# A nanobody against bacterial ribosomal protein bS6

The target is the bacterial small ribosomal subunit protein bS6.

Target sequence: MNAYELTVVLPGKITPAKKKQVLEKIESLIKTLKGKVKKIEEWGEIELAYTIKKNTTGFFLHFILELESKSGKILNSKFRLEEDIIRYLLIKGGDL

Starting nanobody, numbered sequentially along the chain: EVQLVESGGGLVQAGGSLRLSCVASGITDSGLAMAWYRQPPGNERDWVATIRPGTPSYADSVKGRFTVSRDNAKNTLYLQMNSLEPEDTATYYCWDYVNFIWGQGTLVTVSS

The two are predicted to dock like this:
Amino acid sequence: MNAYELTVVLPGKITPAKKKQVLEKIESLIKTLKGKVKKIEEWGEIELAYTIKKNTTGFFLHFILELESKSGKILNSKFRLEEDIIRYLLIKGGDL
Amino acid sequence: EVQLVESGGGLVQAGGSLRLSCVASGITDSGLAMAWYRQPPGNERDWVATIRPGTPSYADSVKGRFTVSRDNAKNTLYLQMNSLEPEDTATYYCWDYVNFIWGQGTLVTVSS
């Protein structure tokens, strides 16, 4: 198990219902990977320096996770299919 | 276009202090969420500190010794590092969460 930082960007005008759905999918996926969600923060709607998938603002979610090192490929494949995730980055590091 | 440039690294004795700077250029509204990471020799990049709206966050290994801060007028992120230990030796990078951009890094070497 290793510490990871995950940043997820949703459309800035995402509805509360869709935001909840995405959060639940991420938490469920982490549990399926036998990982842990140690911390979730909503950083909220932030103006983007560049338009991303026709969005001028993004809603930023930040996670501290425990994951096995092999989980990165699985997360990448799942997040690429998620229509409400306009950008994400998983970085190994940080303290648990 | 957006660039991050770190500076302030160097050689310092254990117990000493350094202040790192990260200057952002080409960004008018960046700096709302930024971080410092470090990469020790032969190791992966590790999280150090994050500044975003609200209270800054720190890795347990640096709490009480390091302080992250920001000067929005200068588009500059700082890392004040006190009570440095040899284990703090690393290349330090700044990261912009909004623009998904890394700086090129500045080397900090802490000798015993």

Every structure and outcome here is a computed prediction, and none rests on a binding measurement.

## CDR3 and CDR2 on the target's strands

Q: Is predicted binding lower or higher after replacing V with I at position 98, in the binder's CDR3?

A: Higher, and this variant becomes the current lead. Valine rests against the target's I46 and F60, and isoleucine keeps both partners. Its extra carbon probably fills this hydrophobic patch more snugly.

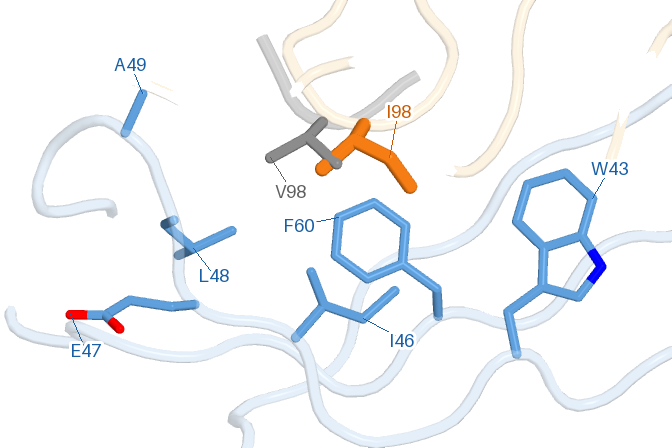
V to I at position 98 near target W43, I46 and F60, with the old side chain gray, the new one orange and target residues blue. Here and below, any dashes link polar atoms that lie close in one sampled model; the text goes by what most predictions agree on, which may be fewer bonds.

Q: What consequence does R to K at position 52, in CDR2, have for binding?

A: Predicted binding becomes weaker, so arginine stays. Both residues form a salt bridge with the target's E41, touch its W43 and lie near the like charge of its K39. The contacts barely distinguish them, though arginine's broad, flat end group may pair better with E41.

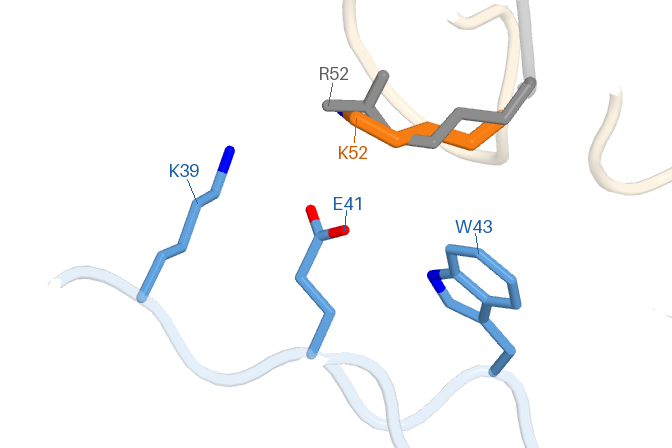
R to K at position 52, with target K39, E41 and W43.

Q: How does Y to L at position 97, in CDR3, stack up against the current lead?

A: Far behind it in predicted binding, and it is dropped. Tyrosine hydrogen-bonds to the target's E5 and lies against E5, W43 and H62. Leucine only grazes target T7, F60, L89 and I91. The binder shifts, and its framework loses the hydrogen bond from Y37 to target E5 and the salt bridge from E44 to target K92. Tyrosine seems to help set the whole pose.

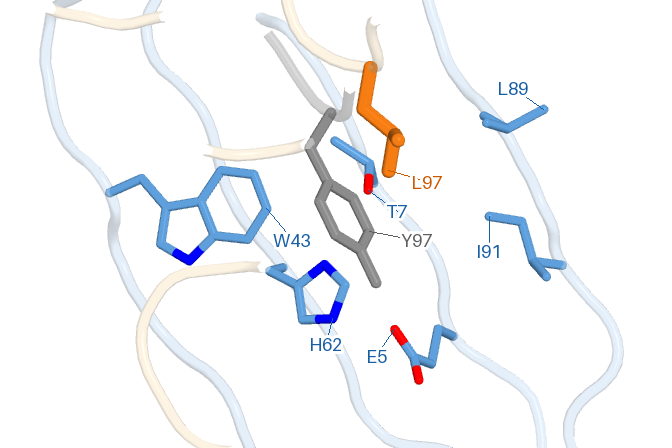
Y to L at position 97, with target E5, T7, W43, H62, L89 and I91.

Q: With I to S at position 98 and F to Y at position 100, would the binder hold the target more weakly or more strongly?

A: Much more weakly, by prediction, and neither replacement is kept. In the current lead, I98 covers target I46 and F60, while F100, also in CDR3, sits on target T7, V9, R87, Y88 and L89. The variant has no reliably modelled pose. Both replacements add a hydroxyl to largely nonpolar contacts, but their effects cannot be separated.

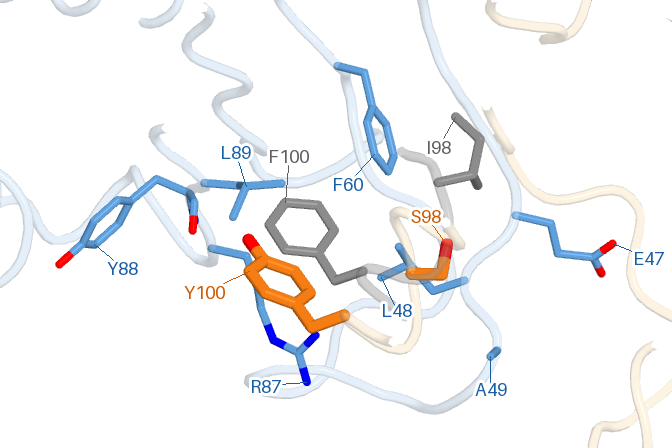
I to S at position 98 and F to Y at position 100, with target F60, R87, Y88 and L89.

Q: Is predicted binding lower or higher after Y to R at position 97?

A: Far lower, so tyrosine remains. Arginine could in principle pair with the target's acidic E5, yet no convincing arrangement of the complex emerges. A flexible, charged chain is apparently a poor substitute for a ring against target W43 and H62.

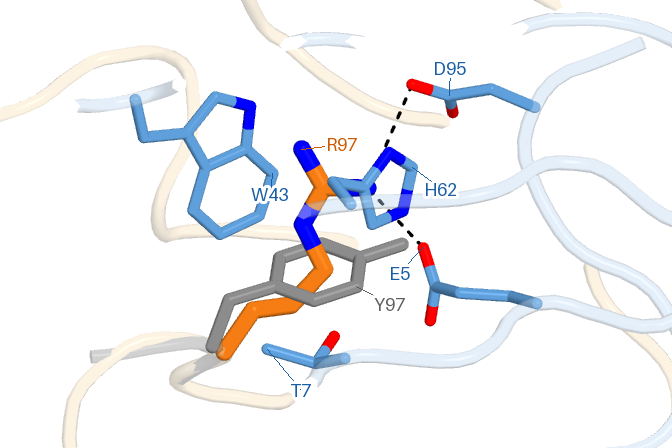
Y to R at position 97, with target E5, W43 and H62.

Q: What does Y to F at position 97 do to binding?

A: It weakens in the model, and the current lead stands. Phenylalanine still lies against target E5, W43 and H62, but lacks the hydroxyl that bonds to E5. The binder's Y37 also leaves E5, bonding instead to the backbone of target K92. The loss is smaller than with leucine or arginine, which suggests that the ring does much of the work and the hydroxyl adds to it.

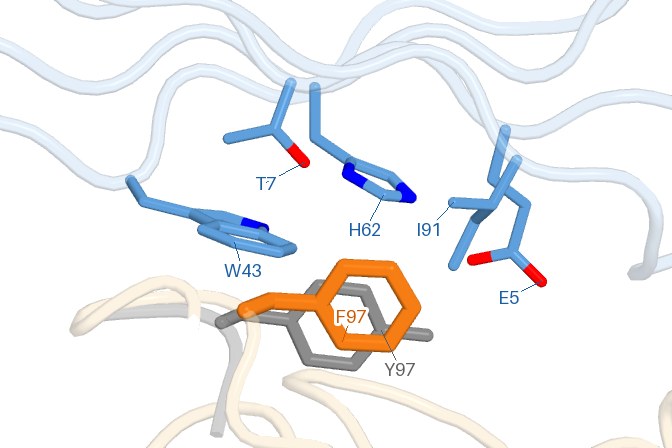
Y to F at position 97, with target E5, W43 and H62.

Q: How does a variant with R to Y at position 52 and F to I at position 100 compare with the current lead?

A: Its predicted binding falls far behind, and both replacements are discarded. Tyrosine lacks the charge for a salt bridge to target E41, and isoleucine lacks the ring that spreads over target T7, V9 and R87 to L89. With no trustworthy pose, either or both could be responsible.

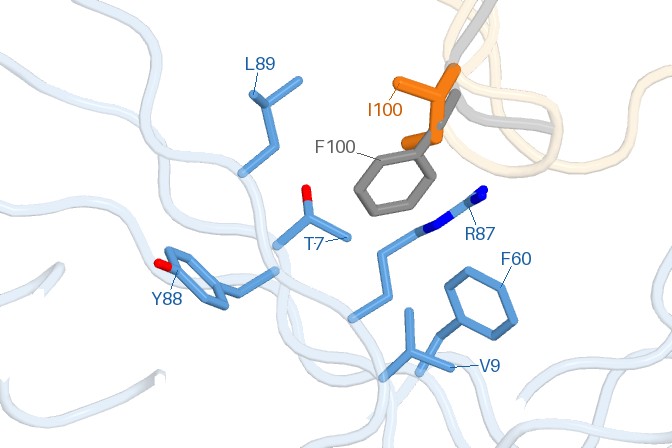
F to I at position 100, one of the two replacements, with target T7, V9, R87, Y88 and L89.

## CDR1 and the CDR3 contact near the target's L89

Q: Would D to K at position 29, in CDR1, make binding weaker or stronger?

A: Much stronger, according to the prediction, and this variant becomes the current lead. The aspartate has no steady contact, although in the starting design it lies near the target's equally negative E47. Lysine reaches E47 and forms a salt bridge. Reversing the charge plausibly turns a mild repulsion into an attraction.

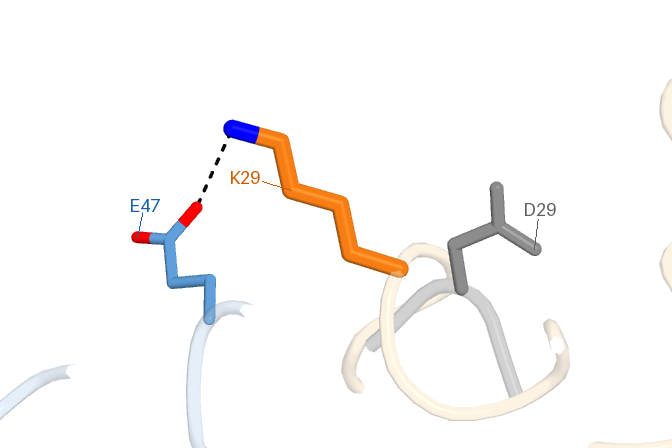
D to K at position 29, with target E47.

Q: Is predicted binding lower or higher after F to G at position 100?

A: Far lower, and phenylalanine is retained. Without a side chain, the position loses target T7, V9 and Y88 and merely brushes R87 and L89. The backbone of binder residues 97 and 98 gains hydrogen bonds to target R87, but these apparently cannot make up for the surface the ring covered.

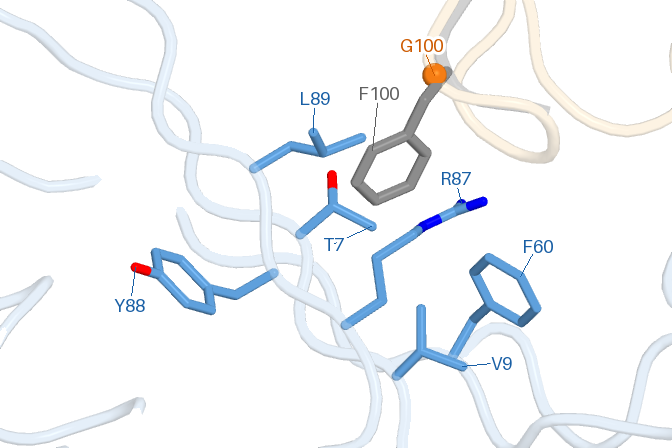
F to G at position 100, with target T7, V9, R87, Y88 and L89.

Q: What consequence do L to F at position 32 and M to Q at position 34, both in CDR1, have for binding?

A: Predicted binding becomes stronger, and the pair joins I98 and K29 in the current lead. Leucine touches only the target's I46, whereas phenylalanine reaches both I46 and W43, and the binder's R52 loses its contact with W43. Neither residue at position 34 makes a steady target contact. The added aromatic packing is a plausible explanation, but this round cannot assign the gain to either replacement.

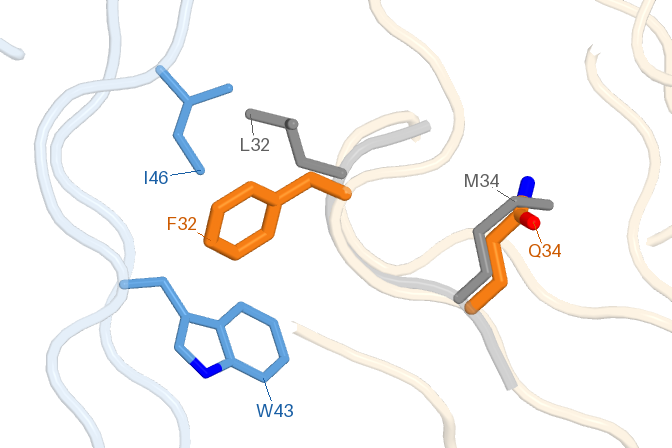
L to F at position 32 and M to Q at position 34, with target W43 and I46.

## CDR2 and CDR3 around the target's E41, W43 and R87

Q: How does R to P at position 52 stack up against the current lead?

A: Far behind in predicted binding, so arginine is kept. Proline touches the target's W43 but gives up the salt bridge to E41, and the binder's F32 comes away from target W43 and I46. Losing the charge probably hurts, and proline's rigid backbone may also disturb the neighbouring loops.

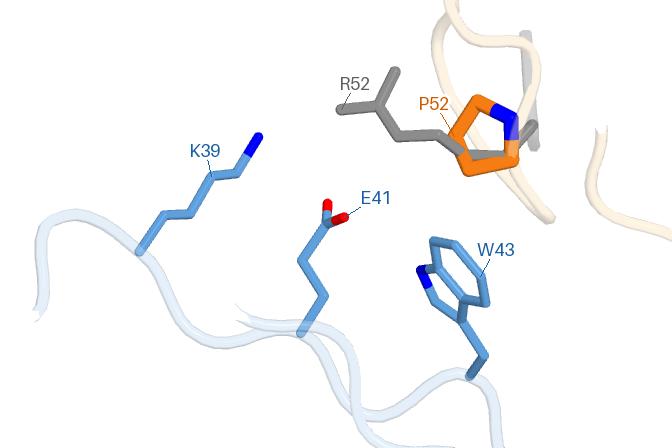
R to P at position 52, with target K39, E41 and W43.

Q: Would F to D at position 100 give weaker or stronger binding?

A: Much weaker, the model suggests, and it is set aside. Of phenylalanine's target partners, aspartate keeps only L89, and it forms no salt bridge with the nearby R87. The binder's F32 also loses target W43. A small, charged group seems ill suited to this mostly nonpolar surface.

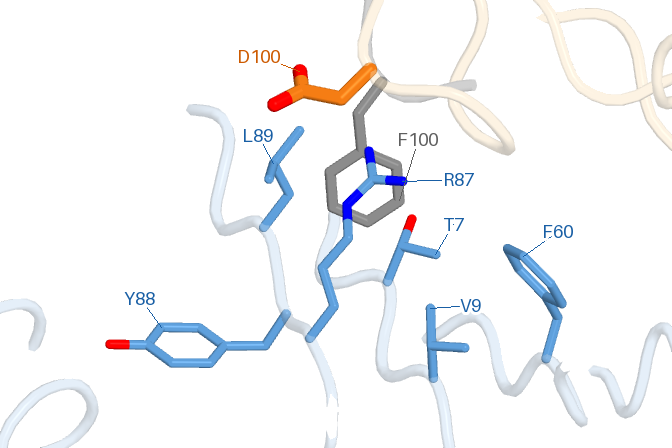
F to D at position 100, with target T7, V9, R87, Y88 and L89.

Q: Is predicted binding lower or higher after I to G at position 98?

A: Far lower, and isoleucine stays. In the current lead it nestles against target W43, I46 and F60, while glycine instead makes a backbone hydrogen bond with target A49. The binder shifts, with its F32 sliding from target W43 and I46 to E47, L48 and A49. Together with the earlier gain over valine, this suggests that hydrophobic bulk here holds the binder in place.

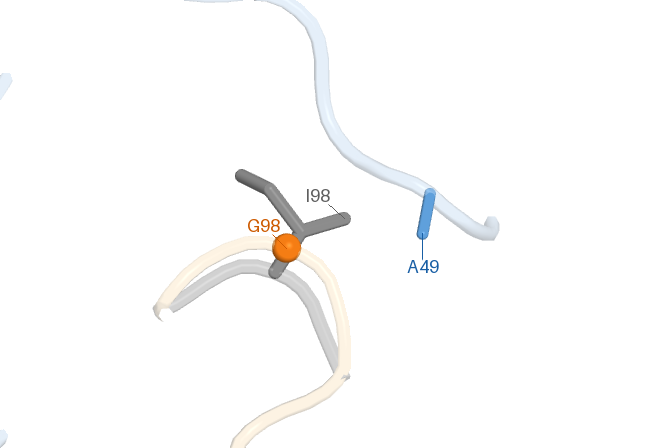
I to G at position 98, with target A49 and the old binder laid onto the new pose.

Q: What does N to F at position 99, in CDR3, do to binding?

A: Predicted binding becomes much weaker, and the replacement is dropped. The asparagine hydrogen-bonds to target R87 through its backbone. Phenylalanine instead settles on target A49 and Y50 in a shifted pose, where the binder's F32 loses target W43 and I46. The new contacts seem to come at the expense of more valuable ones.

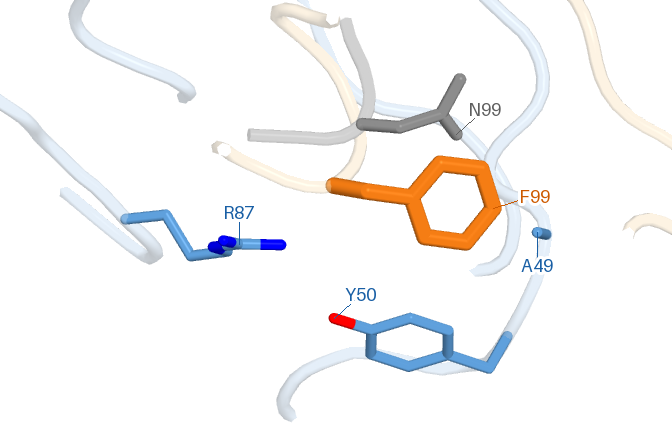
N to F at position 99, with target A49, Y50 and R87.

Q: How does F to N at position 100 compare with the current lead?

A: It trails far behind in predicted binding and is not kept. Asparagine hydrogen-bonds to target R87 and touches L89, but leaves T7, V9 and Y88, while the binder's F32 loses target W43 and I46. As with glycine and aspartate, added hydrogen bonds to R87 do not appear to compensate for the missing ring.

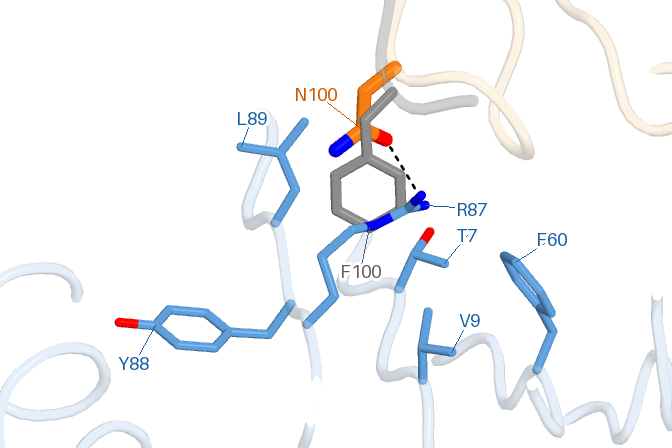
F to N at position 100, with target T7, V9, R87, Y88 and L89.

Q: Would Y to L at position 97 bind more weakly or more strongly, now that CDR1 carries K29, F32 and Q34?

A: Much more weakly, by prediction, so tyrosine remains. This time the leucine variant yields no dependable pose. The CDR1 replacements apparently cannot offset losing tyrosine's hydrogen bond to target E5 and its packing on target W43 and H62.

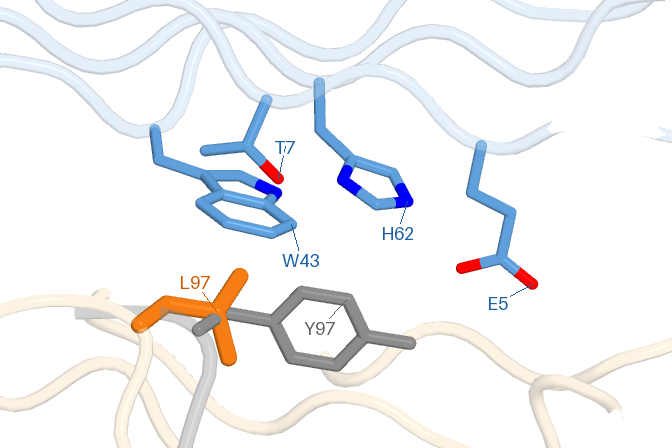
Y to L at position 97, with target E5, W43 and H62.

Q: Is predicted binding lower or higher after N to Y at position 99?

A: Far lower, and asparagine is retained. The backbone hydrogen bond to target R87 gives way to a contact with target A49. The pose shifts, and the binder's F32 again leaves target W43 and I46. Both aromatic replacements behave alike, suggesting that a bulky ring here does not fit the current lead's pose.

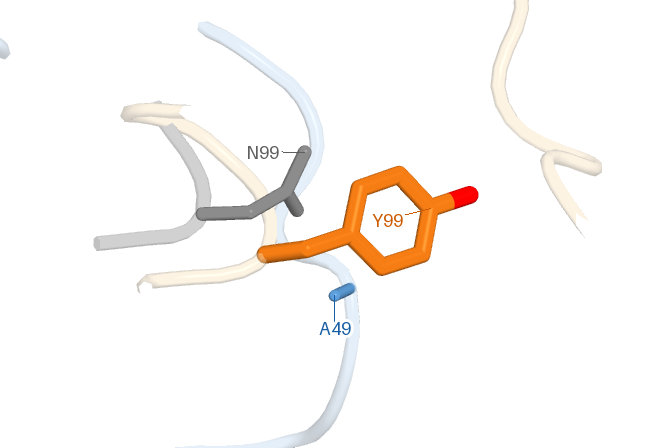
N to Y at position 99, with target A49.

## What bS6 wants from a binder

The best design carries D to K at position 29, L to F at position 32, M to Q at position 34 and V to I at position 98. It is predicted to bind far better than the starting nanobody, with a confidently modelled interface.

Final sequence: EVQLVESGGGLVQAGGSLRLSCVASGITKSGFAQAWYRQPPGNERDWVATIRPGTPSYADSVKGRFTVSRDNAKNTLYLQMNSLEPEDTATYYCWDYINFIWGQGTLVTVSS

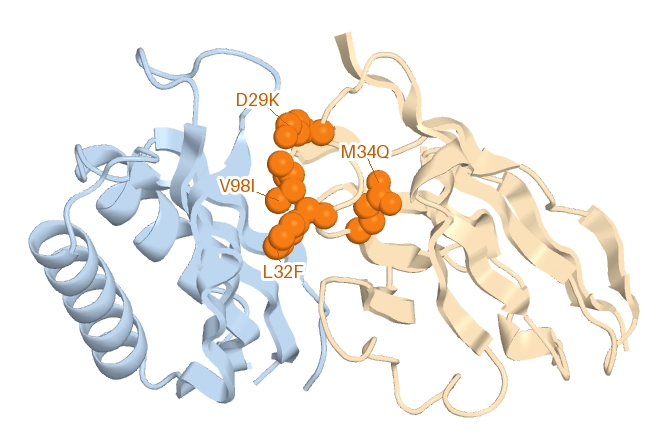
The final complex, with the target pale blue, the binder pale orange and the side chains that differ from the start as orange spheres.

The predictions favor hydrophobic coverage of the target's strands, carried largely by CDR3. Binder position 97 does best with tyrosine, offering a ring to target W43 and H62 and a hydroxyl to E5. Position 98 prefers isoleucine against target W43, I46 and F60, and position 100 favors phenylalanine across target T7, V9 and R87 to L89. F32 adds packing on target W43 and I46, though it is tested only alongside Q34.

At the edges, the predictions favor positive charges facing the target's glutamates: arginine at position 52 for E41, and lysine at position 29 for E47. The latter salt bridge is less certain, since it is not among the final model's steady contacts. Binder residues Y37, E44, W47, W95 and W102 also meet the target, mainly from L89 to D95, but no round tests them.

The predictions argue against glycine at position 98, small or polar residues at position 100, leucine or arginine at position 97, proline at position 52 and aromatic rings at position 99. Here, new contacts that come with a displaced pose or lost hydrophobic packing consistently accompany weaker predicted binding.